Tuning a minibinder against a four-helix bundle

The target is a four-helix bundle protein from Acidobacteriota, or possibly one domain of it: MTRTRHYRDLIAWQKSMELARAIYGASEEFPKSETFGLRMQLRRSAVSVASHIADGHGRLTDVENRKCLSAARGALNELQTQTELATSLSFIAPALAEQLLDLSVEVAKLMNGLLGVLEKETR

The starting binder is a 75-residue minibinder: MKLTRAELLSWARQDERLAEETGNPNFRAVAELFRQLIASLDRNGEVSDEEAERIAELIAEYLGRAFEYEEERFQ

The predicted pose of the binder on its target:
Amino acid sequence: MTRTRHYRDLIAWQKSMELARAIYGASEEFPKSETFGLRMQLRRSAVSVASHIADGHGRLTDVENRKCLSAARGALNELQTQTELATSLSFIAPALAEQLLDLSVEVAKLMNGLLGVLEKETR
Amino acid sequence: MKLTRAELLSWARQDERLAEETGNPNFRAVAELFRQLIASLDRNGEVSDEEAERIAELIAEYLGRAFEYEEERFQ
């Protein structure tokens, strides 16, 4: 594993951790009726993003790493939808929702950067 | 609290898939907790609020452990 790949994976993972911590905070006060609804779903999606990035970091081939990053993007898309839904239901204040979605876009950009590097290396 | 068996089973299967895909065993523990909740449903699809909240707190704990597990991969 190159120093550059390790560093890029670490930055993406650290940002996904920041997003996950923010999601845990934002969902803390959700109504009790959402215990297995959006509160649990948002938290699971956030952890899943970080988990797929870390799994891709441990893969030996670029093909397998790309599969993991694709799964991370899927989890991130779920998180974004769930955040928009929670906001529409007034579980998350609009200003906080904008902050969370901005973090998610930063994670997406970092993952796209990793995918670009992998594409160049598989040429 | 009224929960549907189909939803709980779908969530258990999602976390089993996550455990297999990521190699993170804590998602398997989450899946098992959803299965415990399925086993706790009465014939009307209901479980006491106390039992539901207890299992939900355990799920939150194992999701936190899943997060810590990934941290160890990065040193």
């Amino acid at each position: 594993m190159t120093r550059t790949r390790h560093y890029r994976d670490l930055i993406a993972w650290q940002k996904s951790m920041e997003l996950a911590r923010a999601i845990y905070g934002a969902s803390e006060e959700f109504p009790k009726s959402e215990t297995f609804g959006l509160r649990m779903q948002l938290r699971r999606s956030a952890v899943s993003v970080a988990s797929h990035i870390a799994d891709g970091h441990g893969r030996l081939t670029d093909v397998e790493n790309r599969k993991c990053l694709s799964a991370a993007r899927g989890a991130l898309n779920e998180l974004q939808t769930q955040t928009e839904l929670a906001t529409s239901l007034s579980f998350i204040a609009p200003a906080l929702a904008e902050q969370l979605l901005d973090l998610s876009v930063e994670v997406a950009k970092l993952m796209n950067g990793l995918l670009g590097v992998l594409e160049k290396e598989t040429r | 609290m009224k929960l549907t068996r189909a939803e709980l089973l779908s969530w258990a299967r999602q976390d089993e898939r996550l455990a297999e895909e990521t190699g993170n065993p804590n998602f398997r523990a989450v899946a098992e907790l959803f299965r415990q909740l399925i086993a706790s449903l009465d014939r009307n699809g209901e479980v006491s609020d106390e039992e539901a909240e207890r299992i939900a707190e355990l799920i939150a704990e194992y999701l936190g452990r899943a997060f810590e597990y990934e941290e160890e991969r990065f040193q």

The site is mostly helical. It combines nonpolar target residues such as W13, M17, M40 and V47 with polar and charged ones such as R21, R44, S51 and D55, while a target loop supplies T35 and F36. All structures and binding changes here are computational predictions, not observations. Each candidate is built on the best design so far, called the reference, and compared with it.

What happens to binding if we go with F34D?

Result: Very little; predicted binding is roughly unchanged. In the binder's second helix, F34 rests against target F36 and M40, whereas aspartate only grazes target R44. Binder A52 picks up target F36, which may partly compensate, though binder L18 and F27 lose contacts. F34 stays.

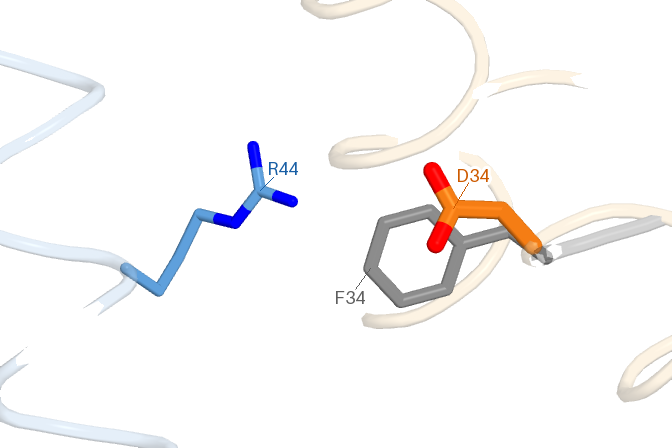
F34D near target R44, with the old binder laid onto the new pose, the old side chain gray, the new one orange and the target residue blue. Here and below, any dashes link polar atoms that lie close in one sampled model; only those that persist from model to model count as bonds in the text.

Does E70A strengthen binding to the target?

Result: No, modelled binding stays about the same. E70, in the binder's third helix, lies against target W13, S51 and A54 and hydrogen bonds to that serine. Alanine has no well-defined placement, so the tie suggests these contacts are dispensable. The reference keeps E70.

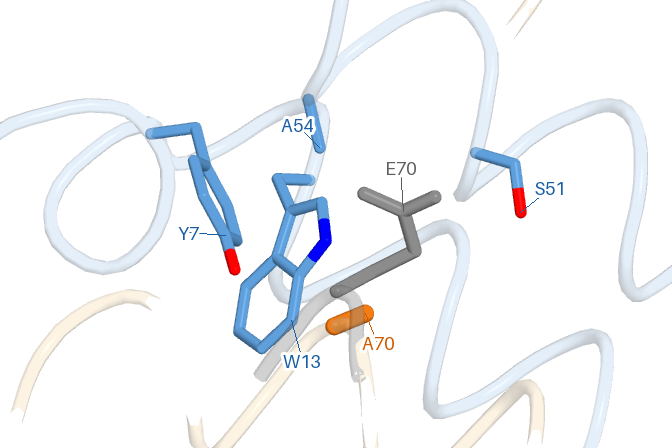
E70A with target Y7, W13, S51 and A54.

Is L63R an improvement or a regression over the reference?

Result: A predicted regression. The third-helix leucine leans on target R44, while the new arginine cannot be placed reliably. Putting one positive charge beside another is a likely cause, and the change is dropped.

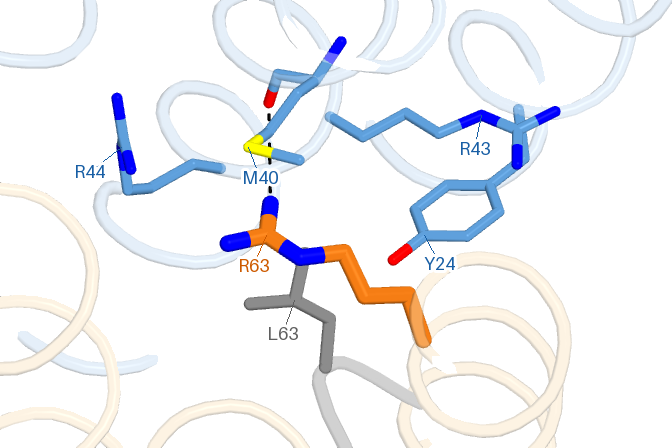
L63R with target Y24, M40, R43 and R44.

Rank E71V against the reference: which binds more strongly?

Result: The variant is predicted to be stronger. Near the end of the third helix, glutamate's contact with target W13 gives way to valine's with target M17. A nonpolar side chain plausibly suits that methionine, although binder F27 loses touch with target S51. E71V is carried forward.

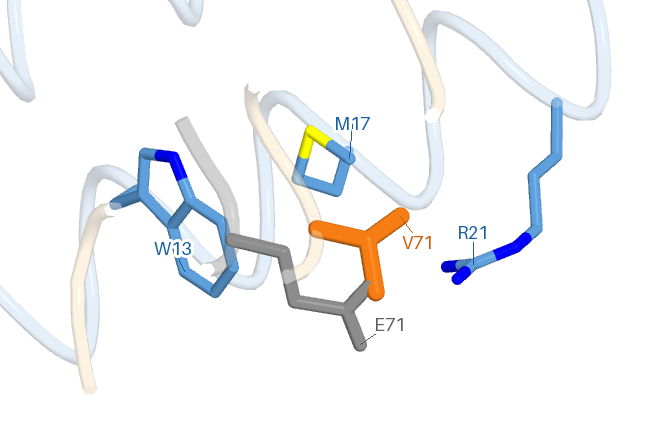
E71V with target W13, M17 and R21.

Is binding better after L63Y, or not?

Result: Better, by prediction. In the current reference, L63 makes a backbone hydrogen bond to target Y24. Tyrosine instead lies against target R44, and an aromatic ring may offer arginine a broader surface. Binder Q14 and E21 gain backbone hydrogen bonds to target R44 and R59, respectively, while some packing elsewhere is lost. L63Y joins the reference.

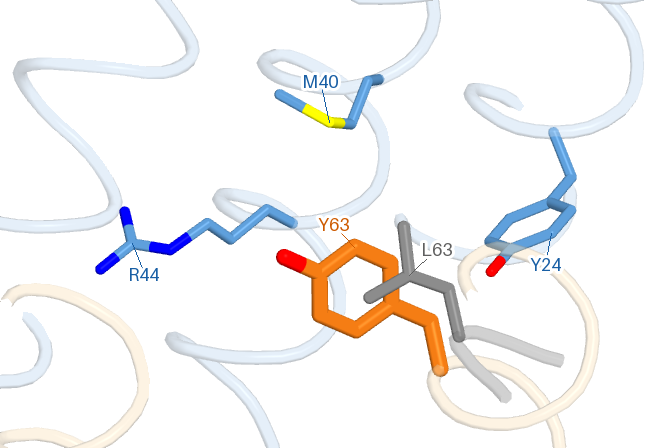
L63Y with target Y24, M40 and R44.

How does A66I affect this binder compared with the reference?

Result: It probably underperforms in the model. Third-helix A66 only brushes target V47, and isoleucine makes fuller contact. However, binder Q14 loses its backbone hydrogen bond to target R44, and binder L18 and V71 lose target S48 and W13, respectively. The added bulk may unsettle the surrounding fit, so A66 stays.

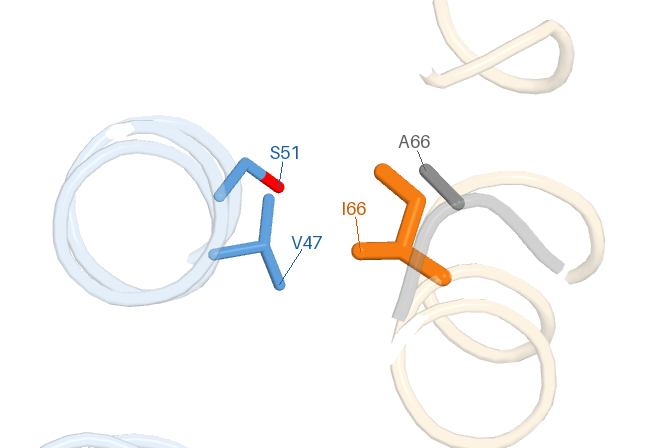
A66I with target V47 and S51.

What happens to binding if we go with A56G?

Result: It is predicted to improve. A56, in the third helix, sits against target F36, while glycine just skims target T35 and F36. Glycine usually costs a helix some stability, but here it may make room for the target loop: binder I59 now reaches target F36, and binder F67 reaches target R21. Despite losses that include the salt bridge from binder R73 to target D55, A56G is kept.

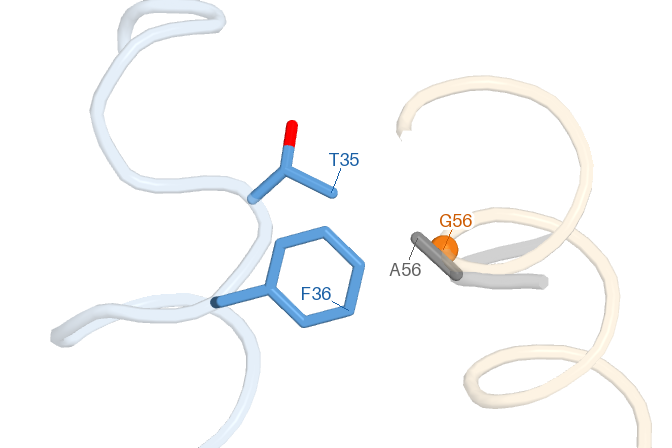
A56G with target T35 and F36.

Does F67L strengthen binding to the target?

Result: Yes, predicted binding is far stronger. This third-helix leucine retains phenylalanine's contacts with target M17, A20 and V47 and gives up target R21. Binder E70 gains target A54, and binder R73 regains its salt bridge with target D55. A smaller hydrophobic side chain may fit this patch better and let the end of the helix settle. F67L is carried forward.

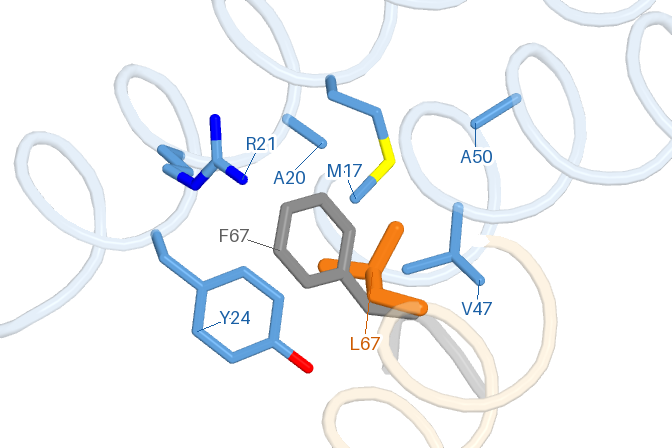
F67L with target M17, A20, R21, Y24, V47 and A50.

Is W11K/L18M/L67M/F74Q an improvement or a regression over the reference?

Result: A large predicted regression. In the first helix, W11 covers target F36 and M40, whereas lysine scarcely reaches target Q41. Near the binder's end, F74 nestles among target D9, L10, W13, A54 and H57, whereas glutamine finds no lasting partner.

The methionines alter less. Binder M18 keeps target S48 and H52 but loses R44, and binder M67 has the same partners as leucine. Losing the aromatic rings is the likeliest explanation, but no change is tested alone. The set is dropped.

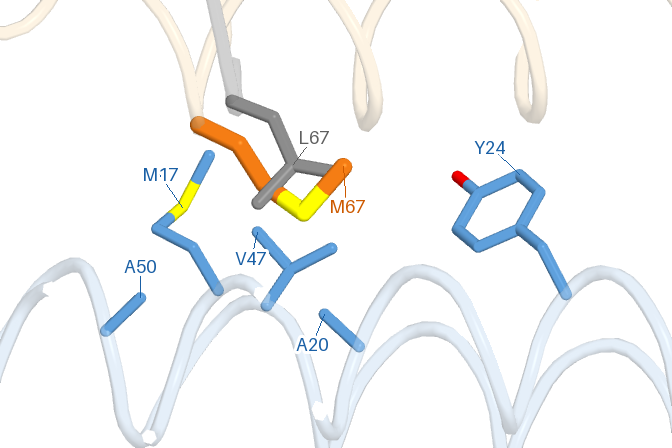
L67M with target M17, A20, Y24, V47 and A50.

Rank G64L against the reference: which binds more strongly?

Result: Neither; they look equivalent in the model. Third-helix G64 makes a backbone hydrogen bond to target Y24, and leucine packs against that tyrosine instead. There seems to be room for a side chain but no net reward, so G64 stays.

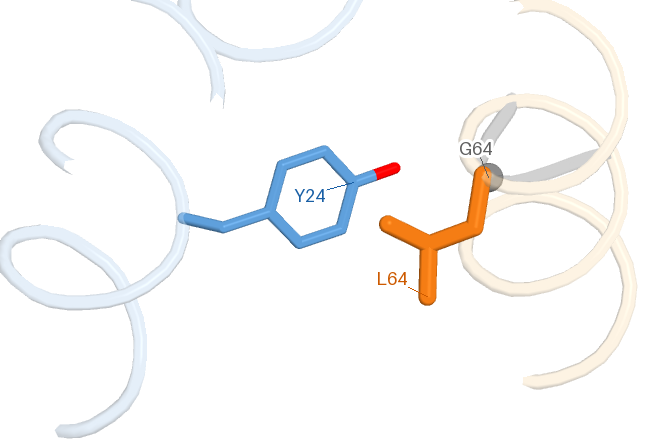
G64L with target Y24.

Is binding better after E70F, or not?

Result: It is predicted to be far worse. Phenylalanine still meets target S51 and A54 but loses target W13 and the hydrogen bond to the serine. Binder R73 also loses its salt bridge with target D55, and binder F74 loses target D9. Since alanine is tolerated here, the bulky ring disturbing its neighbors is a better explanation than the missing hydrogen bond. E70 stays.

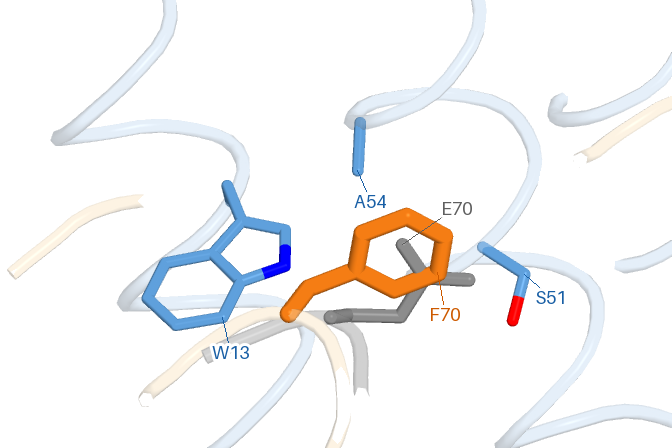
E70F with target W13, S51 and A54.

How does E70K affect this binder compared with the reference?

Result: It is expected to underperform. Lysine gives up glutamate's contacts with target W13, S51 and A54 and only grazes target Y7. Binder V71 trades target W13 for a backbone hydrogen bond to that tyrosine, and binder R73 stops packing against target D55. A long, positive side chain seems a poor match for this spot, and the change is dropped.

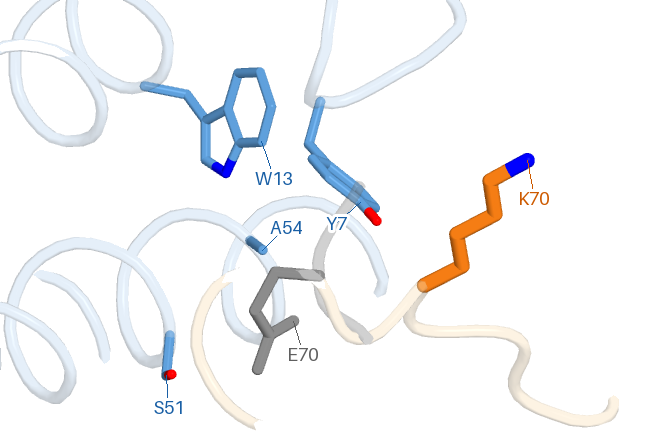
E70K with target Y7, W13, S51 and A54.

What happens to binding if we go with Y63F?

Result: Nothing much; computed binding is about the same. Both rings lie against target R44, and binder D15 adds packing there. This suggests that tyrosine's advantage over leucine comes from its ring, with little owed to the hydroxyl. The reference keeps Y63.

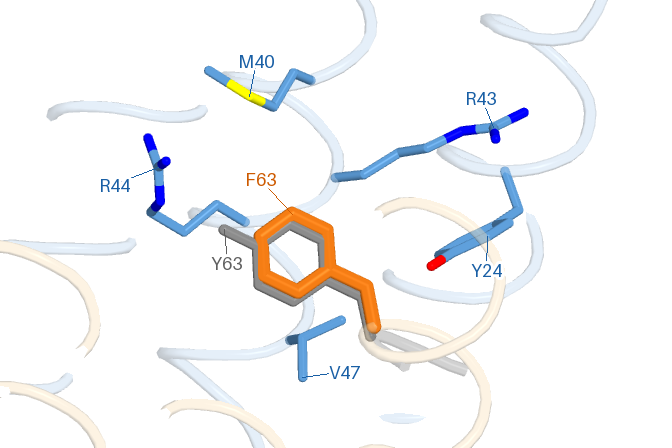
Y63F with target Y24, M40, R43, R44 and V47.

Does T22N strengthen binding to the target?

Result: No, predicted binding gets weaker. First-helix T22 sits against target S51 and H52, while asparagine meets target D55 instead. Binder L18 and E21 also lose target H52. Threonine's compact, branched shape may help seat this stretch of helix, and T22 stays.

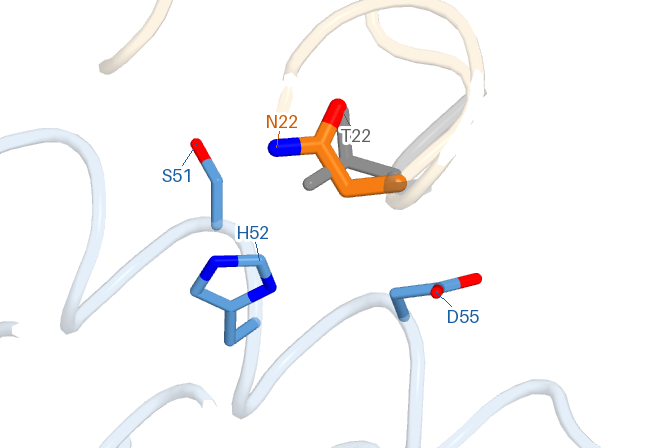
T22N with target S51, H52 and D55.

Is G56V an improvement or a regression over the reference?

Result: A large regression in the model. Valine presses against target T35 and F36, which glycine only skims, and binder I59 loses target M40. With both alanine and valine ranking below glycine, a side chain here probably holds the helix away from the target. G56 stays.

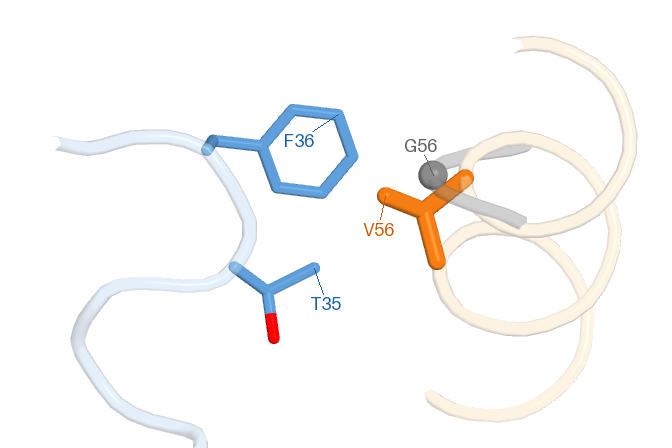
G56V with target T35 and F36.

Rank I59V/Y63F/A66V/V71E against the reference: which binds more strongly?

Result: The variant appears stronger in the prediction. All four changes lie in the third helix. V59 keeps isoleucine's contact with target M40, F63 adds target V47 to R44, and V66 rests on target V47, which alanine only brushes. The restored E71 touches target W13 as valine does, adds target M17 and forms a salt bridge with target R21. Some first-helix contacts are lost.

No single change can take the credit. Y63F alone is neutral and valine beats glutamate at position 71 in an earlier background, so the changes may depend on each other, or gains may mask a cost. All four are carried forward.

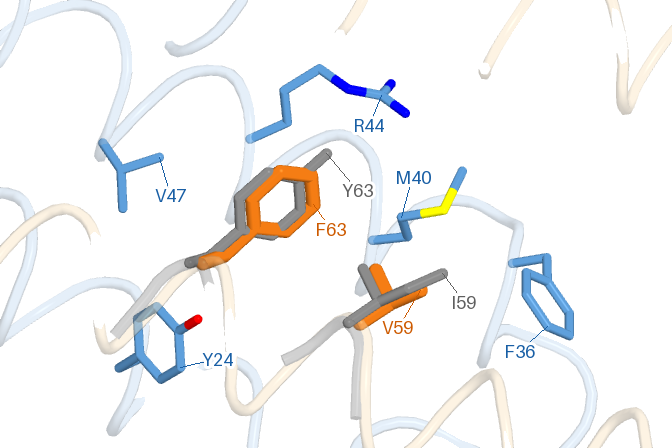
Y63F/I59V with target Y24, F36, M40, R44 and V47.

Is binding better after E70L, or not?

Result: Not better; it is predicted to be roughly unchanged. Leucine keeps target W13 and S51, swaps target A54 for A50 and cannot make glutamate's hydrogen bond. As with alanine, the negative charge appears optional. E70 stays.

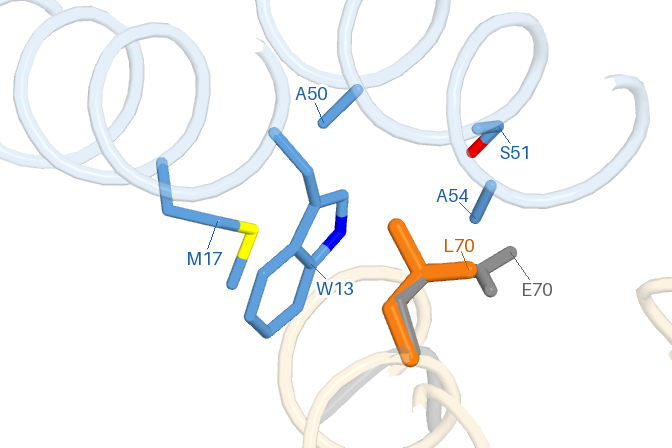
E70L with target W13, M17, A50, S51 and A54.

The best design overall carries A56G/I59V/L63F/A66V/F67L and is predicted to bind far more strongly than the start: MKLTRAELLSWARQDERLAEETGNPNFRAVAELFRQLIASLDRNGEVSDEEAERIGELVAEYFGRVLEYEEERFQ

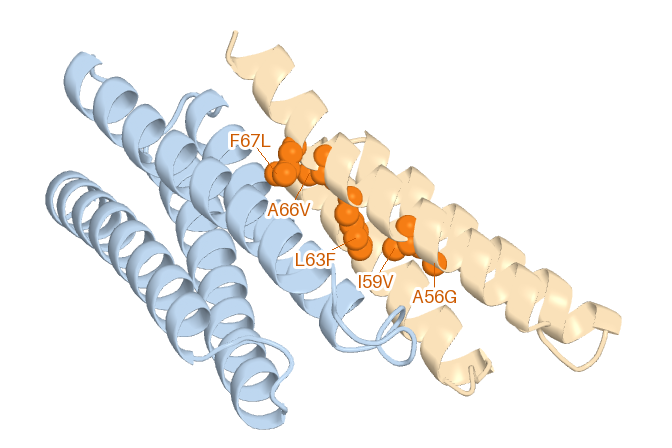
The whole final complex, with the target pale blue, the binder pale orange and side chains that differ from the start as orange spheres.

What does this target want from a binder? The predictions favor a third helix whose side chains are sized to the surface. Leucine is much preferred to phenylalanine at binder position 67, against target M17, A20 and V47. Glycine suits position 56, beside the target loop, and an aromatic ring suits position 63, against target R44. Valines at 59 and 66 with glutamate at 71 are supported only as part of a combination, while valine at 71 helps when tested alone.

Around that core, the predictions favor keeping binder T22 against target S51 and H52, and probably the aromatic W11 and F74, on target F36 and W13 respectively. Binder Q14 and D15 give target R44 polar partners, though neither is varied. Positions 34 and 64 tolerate the changes tried, and position 70 accepts glutamate, alanine or leucine.

The changes to avoid, by these predictions, are positive charge at binder positions 63 and 70, asparagine at 22, and excess bulk: valine at 56, isoleucine at 66 or phenylalanine at 70. A side chain that touches more of this target can still weaken modelled binding, apparently by costing other residues their contacts.